The surface that this nanobody covered on a bacterial O-acetyl-ADP-ribose deacetylase was made mostly of loops, with exposed hydrophobic side chains, a glycine-rich stretch and several acidic residues. Every structure and binding effect described here was predicted by computation, not measured.

Target: MPFFIVQHDITKIPADVIVNAANTDLLMGGGVCGAIFNAAGPEELQAACDKLAPIETGEAVITPGFNLPARFIIHTAGPIYQPSEKERCEQQLRAAYTNSLKRAVENDCVSVAFPLISSGIYGYPKEEALRVAITAIRDFLTARDLTVFLVLFDASRFFIDGNPIESIEGYVDARSLDFHELLSKKPREKGLGGV

Starting binder: DVQLVESGGGSVQAGGSLRLSCAASGKIYGINFYGWFRQAPGKEREGVAAGTSRSGRKYYADSVKGRFTVSLDNAENTVYLQMNSLKPEDTALYYCAAEVGLPAPRLNGGEDGYWGQGTQVTVSS

Numbering runs sequentially along each chain, without an antibody scheme. At the start, the binder's Phe33, Phe37, Ala97, Glu99 and Trp115 gathered around target Ile121, while CDR2 reached the target's Asp25, Asp50 and Glu56.

The first round tried Gly110Glu in CDR3, where glycine only grazed target Phe153. The swap likely made the binder neither tighter nor looser than the start, which remained the current lead. The glutamate lay against Phe153, and binder Arg57 moved its salt bridge from target Glu56 to Asp25, with no evident net benefit.

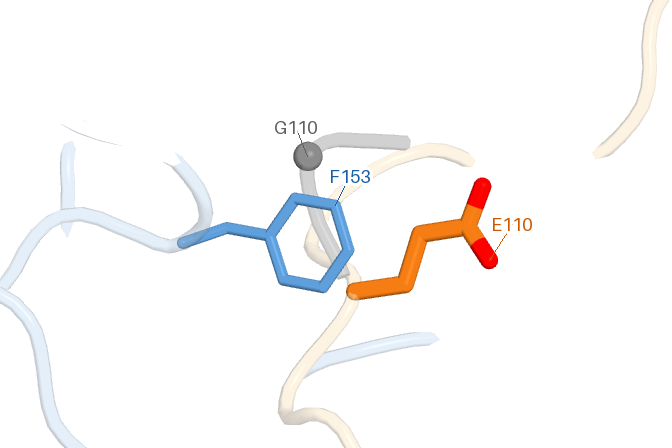
Gly110Glu beside target Phe153, with the old binder overlaid on the new pose (old side chain gray, new orange, target blue). Only one of the repeated predictions is pictured each time, with dashes for its possible hydrogen bonds; the discussion ignores those that don't recur across predictions.

Round two combined Ser53Ile and Tyr59Trp in CDR2 with Leu107Ile in CDR3. Ser53 had brushed target Leu27, Tyr59 had rested on target Ile80 and hydrogen-bonded to Gln82, and Leu107 had touched target Asp9 and Phe153. In predicted binding, the trio was an improvement, and it became the current lead. Ile53 packed against Leu27, Trp59 covered Ile80 and Gln82 without the hydrogen bond, and Ile107 shifted to target Ala35. Burying more hydrophobic surface may have helped, but no swap could be credited alone.

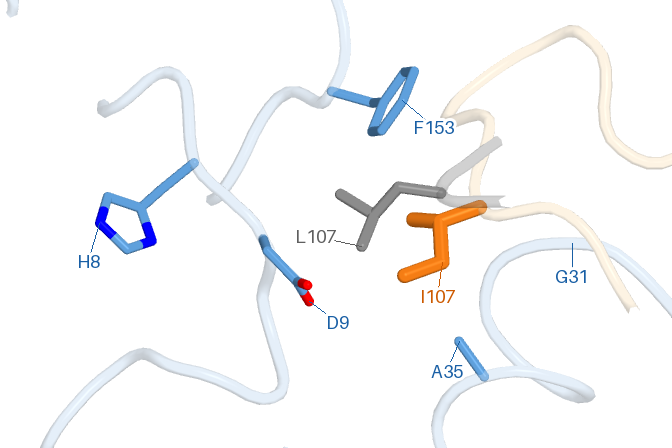
Leu107Ile among target Asp9, Ala35 and Phe153.

Round three brought Arg54Thr in CDR2 with Asp112Ser and Gly113Arg in CDR3. Arg54 had touched target Asp25 and Leu27 and formed a salt bridge with Asp50, Asp112 had met target Gly31, and Gly113 had skimmed target Ile121. In this variant, the modelled interaction was greatly weakened. No reliable pose emerged, so the loss of the salt bridge was only one possible cause.

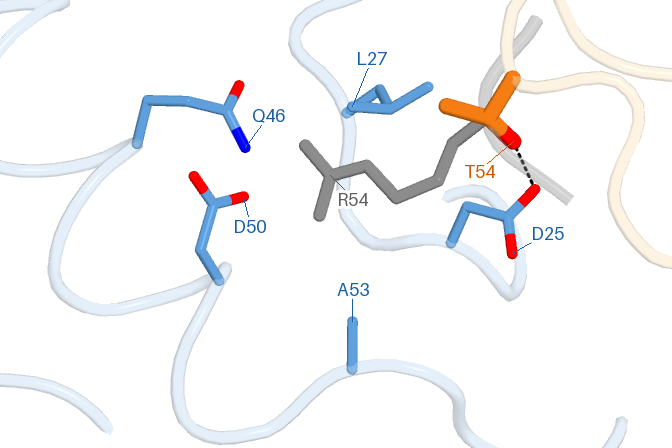
Arg54Thr with target Asp25, Leu27 and Asp50.

Ser55Arg then changed a CDR2 residue that had no stable target contact. Relative to the current lead, it seemed to leave predicted complex formation unaffected and was not kept. The arginine found no lasting partner either, suggesting that positive charge in this loop needed precise placement to matter.

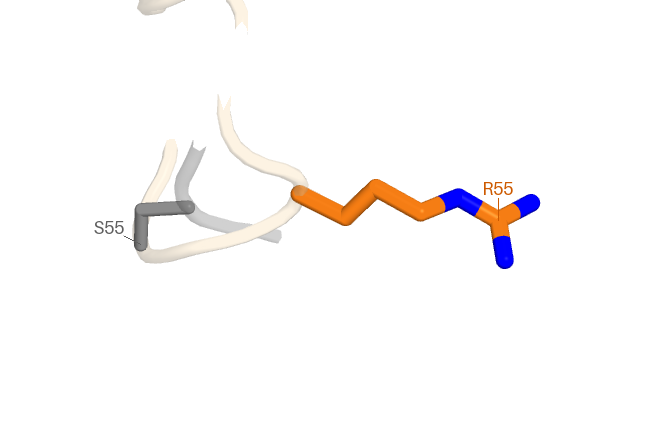
Ser55Arg, with the old binder overlaid on the new pose and no target residue near enough to draw.

Round five applied Thr52Val, Ile53Leu and Arg54Phe to CDR2. Thr52 had hydrogen-bonded to target Asp25, Ile53 had leaned on target Leu27, and Arg54 had paired with target Asp50. Together the swaps were predicted to make the binder looser than the current lead, and its placement was uncertain. Removing two polar partners of acidic residues was a plausible cause.

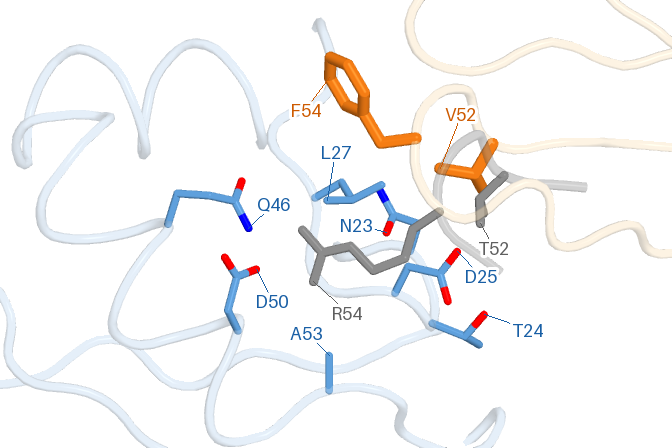
Arg54Phe and Thr52Val with target Asn23, Asp25, Leu27 and Asp50.

Next, Asp112Asn neutralized the CDR3 residue resting on target Gly31. In computed binding, this was neither a gain nor a loss, and the current lead stood. The similarly shaped asparagine kept that contact, so the charge appeared dispensable in this design.

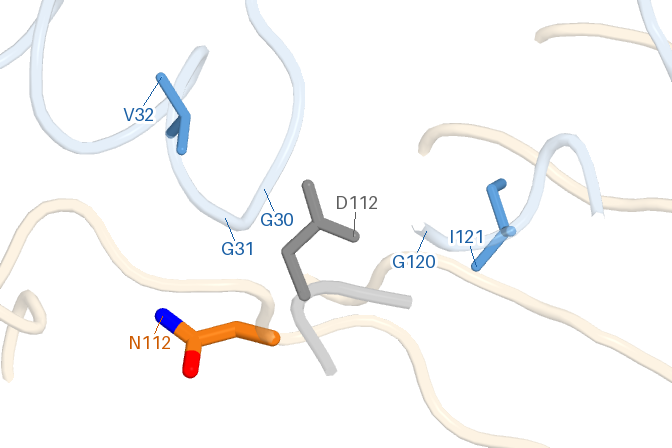
Asp112Asn near target Gly30, Gly31 and Val32.

Round seven tested Asn108Arg in CDR3, where asparagine lay against target Phe153. The modelled interaction was preserved, and the swap was left behind. Arginine met the same ring, as did binder Glu111, but the longer, charged side chain apparently offered no advantage.

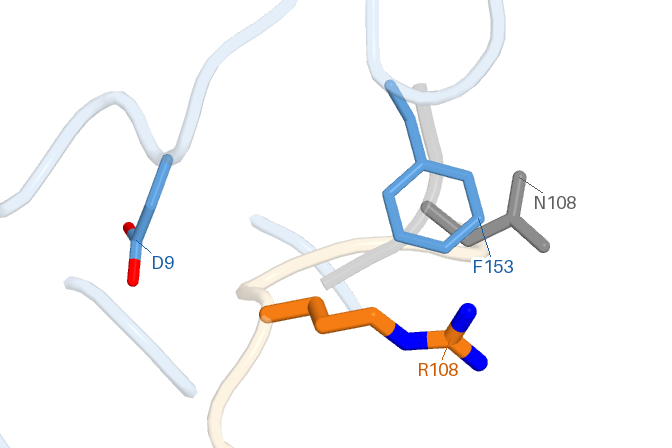
Asn108Arg near target Asp9 and Phe153, with the old binder overlaid on the new pose.

Round eight joined Phe33Arg in CDR1 to Ala98Pro and Gly113Ser in CDR3. Phe33 had packed against target Ile80, Ile121 and Tyr122, while the other two hardly reached Ile121. Relative to the current lead, the set was predicted to strongly disfavor complex formation, and it gave no dependable pose. A charge on that hydrophobic patch, or backbone strain from adding proline or removing glycine, could have been responsible.

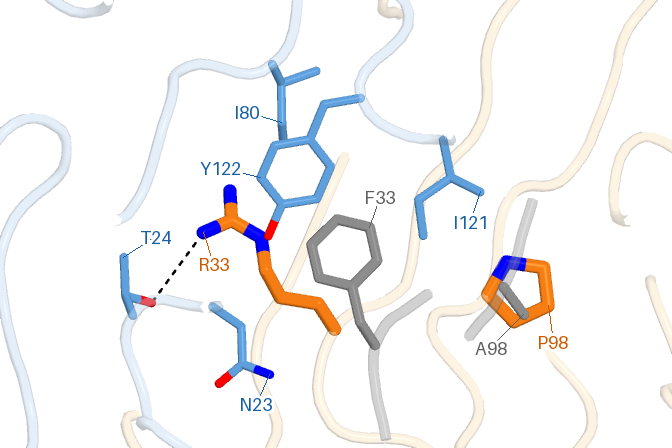
Phe33Arg and Ala98Pro with target Ile80, Ile121 and Tyr122.

Asn32Val followed in CDR1, where asparagine touched target Met28 and hydrogen-bonded to its backbone. The swap was predicted to make the binder much tighter, and the variant became the current lead. Valine settled against target Leu27, while binder Phe37 regained contact with target Gly123. A compact hydrophobic partner for the leucine may have been worth more here than a hydrogen bond that water could also supply.

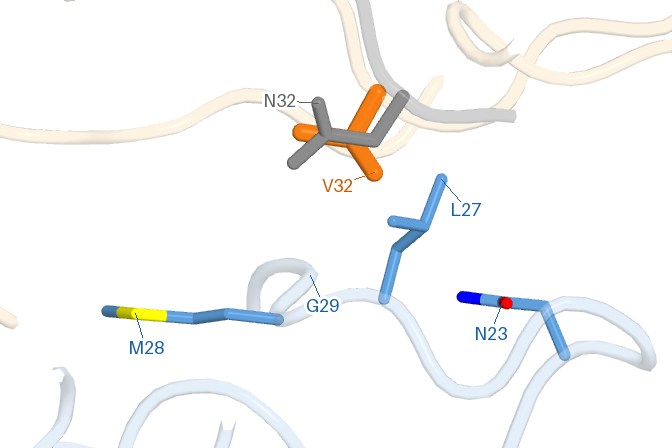
Asn32Val beside target Leu27, Met28 and Gly29.

Round ten made Phe33Pro next door, replacing a ring that lay on target Ile121 and Tyr122. In predicted binding, this was an improvement over the current lead, and it was carried forward. Proline contacted target Asn23 and Ile121, binder Thr52 also reached Asn23, and binder Glu99 gained a hydrogen bond to the backbone of target Gly30. The smaller, more rigid residue perhaps let neighboring loops fit more closely.

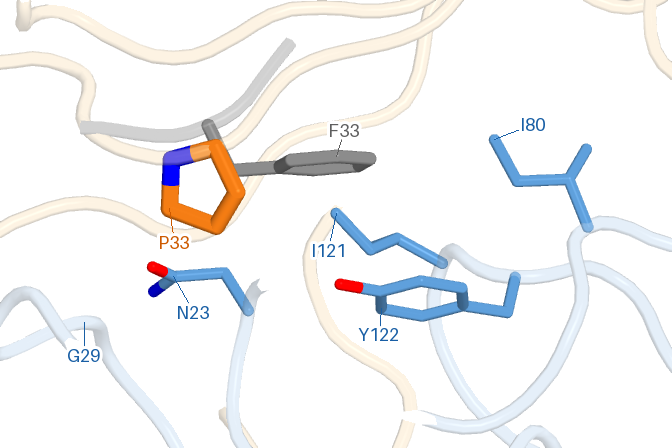
Phe33Pro among target Asn23, Ile121 and Tyr122.

Val32Asn then restored the original residue where valine touched target Leu27 and Gly29. The computed interaction was preserved, and the current lead kept valine. Asparagine hydrogen-bonded to the backbones of target Met28 and Gly30. Valine's earlier advantage therefore seemed to depend on context: beside binder Pro33, polar contacts could apparently serve as well as hydrophobic packing.

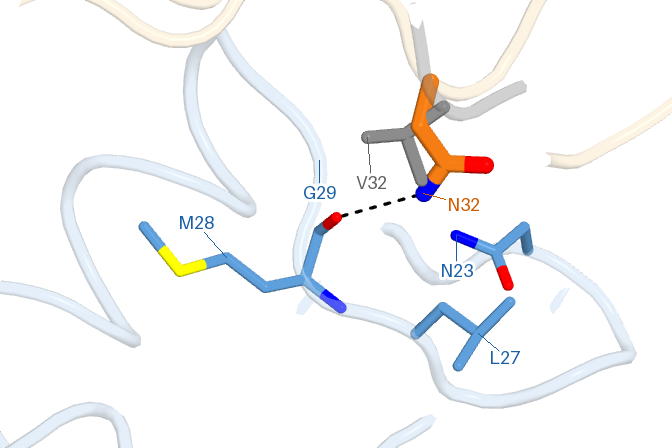
Val32Asn beside target Leu27, Met28 and Gly29.

Round twelve combined Thr52Phe in CDR2 with Asn108Gly and Gly110Gln in CDR3. Thr52 had touched target Asn23 and hydrogen-bonded to Asp25, while Asn108 grazed target Phe153 and Gly110 grazed target Gly31 and Val32. Relative to the current lead, the swaps seemed to strongly disfavor modelled complex formation. All three new residues made only glancing contacts, and binder Glu111 lost its hydrogen bond to the Phe153 backbone. Trading a small hydroxyl-bearing residue for a bulky ring was a likely contributor, though it was not tested alone.

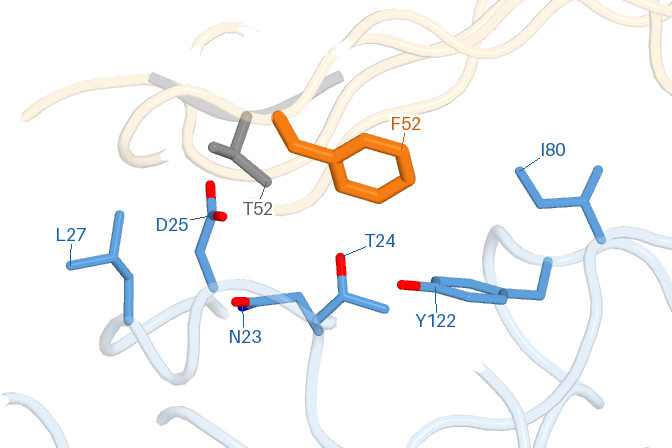
Thr52Phe among target Asn23, Thr24, Asp25, Ile80 and Tyr122.

Arg57Lys altered the CDR2 residue that rested on target Pro54 and formed a salt bridge with Glu56. The swap was expected to make the binder looser than the current lead. Lysine kept the charge but held no steady contact, which suggested that arginine's reach and flat, multiply hydrogen-bonding tip mattered.

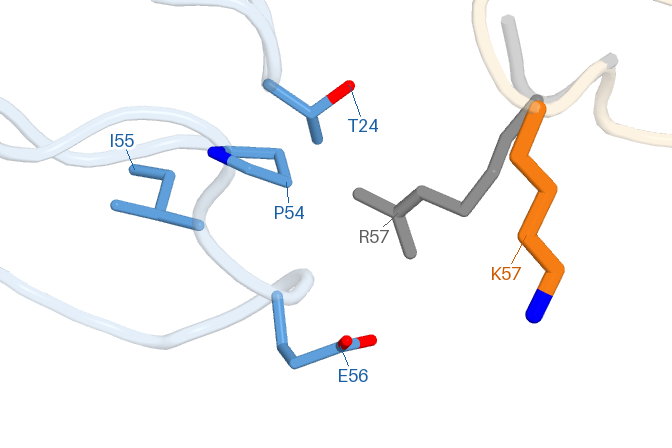
Arg57Lys near target Pro54, Ile55 and Glu56.

Round fourteen tried Glu111Leu in CDR3, where glutamate touched target Phe153 and hydrogen-bonded to its backbone. In predicted binding, it was neither a gain nor a loss, so the current lead remained. Leucine nestled against target Gly31, Val32 and Phe153, and that packing probably offset the missing bond.

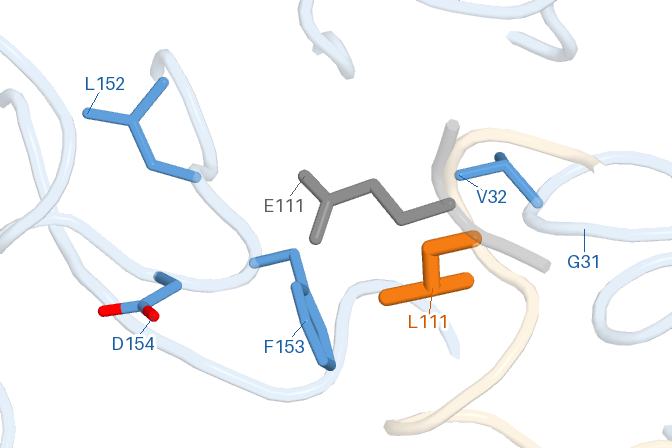
Glu111Leu among target Gly31, Val32 and Phe153.

Val32Tyr returned to the CDR1 valine lying on target Leu27 and Gly29. In this variant, the modelled interaction was greatly weakened. Tyrosine contacted target Met28 and Gly29, providing neither valine's packing on Leu27 nor asparagine's hydrogen bonds to the backbone. Its ring may have been too large for the site.

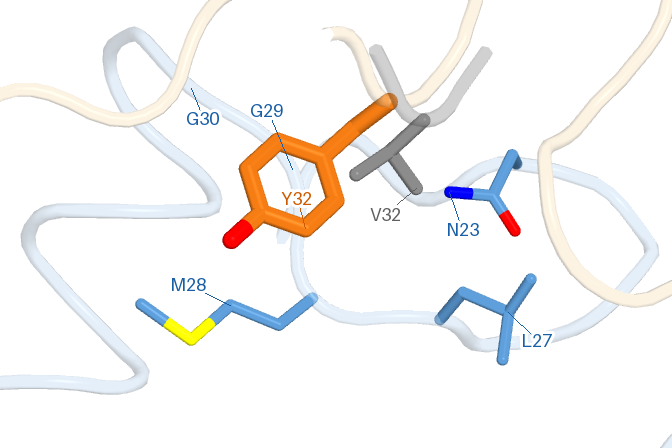
Val32Tyr beside target Leu27, Met28, Gly29 and Gly30.

Round sixteen spanned the three CDRs with Tyr34Arg, Arg54Tyr and Asp112Ser. Tyr34 had skimmed target Ile121, Arg54 had engaged target Leu27 and Asp50, and Asp112 by now formed salt bridges with target Lys126 and Arg157. Relative to the current lead, the set was predicted to strongly disfavor complex formation. Lost charge pairs were a reasonable explanation, but there was no trustworthy pose to check it against.

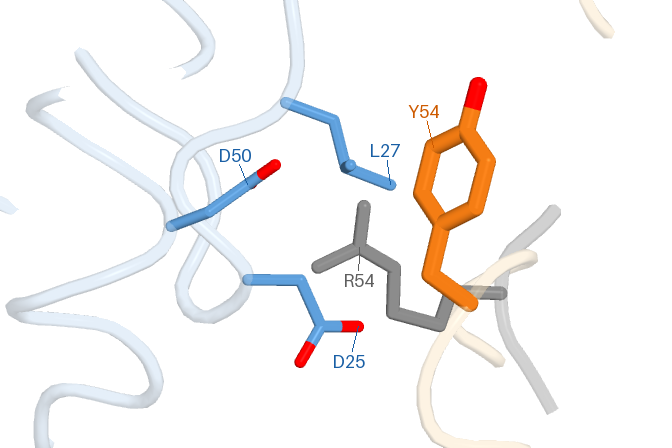
Arg54Tyr near target Asp25, Leu27 and Asp50, with the variant overlaid on the earlier design's pose.

Arg57Gln revisited the CDR2 arginine that met target Pro54 and Glu56. In computed binding, it was a large step backward from the current lead. Glutamine touched target Asp25 and Pro54 but could not form the salt bridge. Taken with the lysine result, this implied that the position needed both charge and suitable geometry.

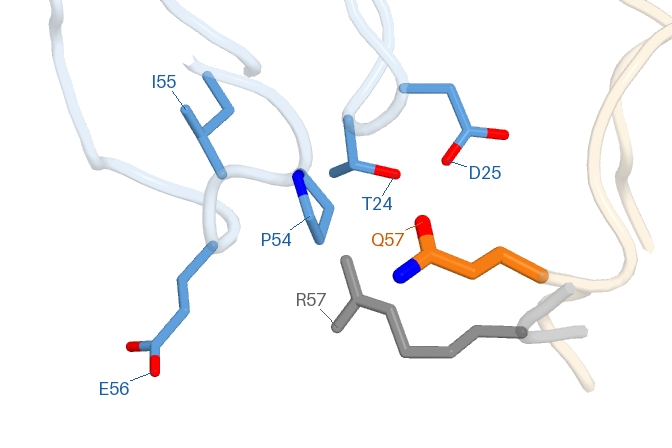
Arg57Gln near target Asp25, Pro54 and Glu56.

The best design overall came from round ten. It carried Asn32Val, Phe33Pro, Ser53Ile, Tyr59Trp and Leu107Ile, and was predicted to bind far better than the start, with a confidently modelled interface.

Final binder: DVQLVESGGGSVQAGGSLRLSCAASGKIYGIVPYGWFRQAPGKEREGVAAGTIRSGRKWYADSVKGRFTVSLDNAENTVYLQMNSLKPEDTALYYCAAEVGLPAPRINGGEDGYWGQGTQVTVSS

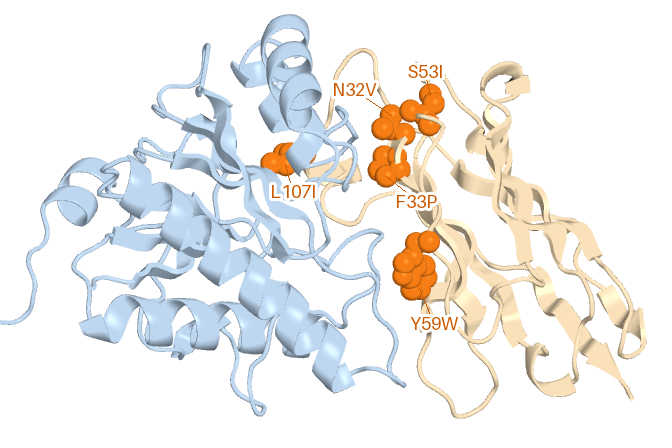
The final complex, with the target pale blue, the binder pale orange and side chains that differ from the start as orange spheres.

The predictions favored a binder that covered the target's Ile80, Ile121 and Tyr122 patch with nonpolar residues: Pro33, Phe37, Trp59, Ala97 and Trp115. Of these, Phe37, Ala97 and Trp115 were never varied, so their role rested on contacts alone, as did that of binder Glu44 and Gly47, which hydrogen-bonded to target Tyr81. In CDR1, the preference was for compact residues, with proline at 33 and either valine or asparagine beside it at 32.

Toward the target's acidic residues, the predictions favored well-placed polar partners in CDR2. The clearest was binder Arg57 for Glu56, while binder Arg54 for Asp50 and Thr52 for Asp25 were tested only in combined swaps. Binder positions 55, 108, 110 and 111 each tolerated a single swap without gain. The changes to avoid were a bulky ring at 32, lysine or glutamine at 57 and, less certainly, a charge at 33 or loss of the polar contacts at 52 and 54.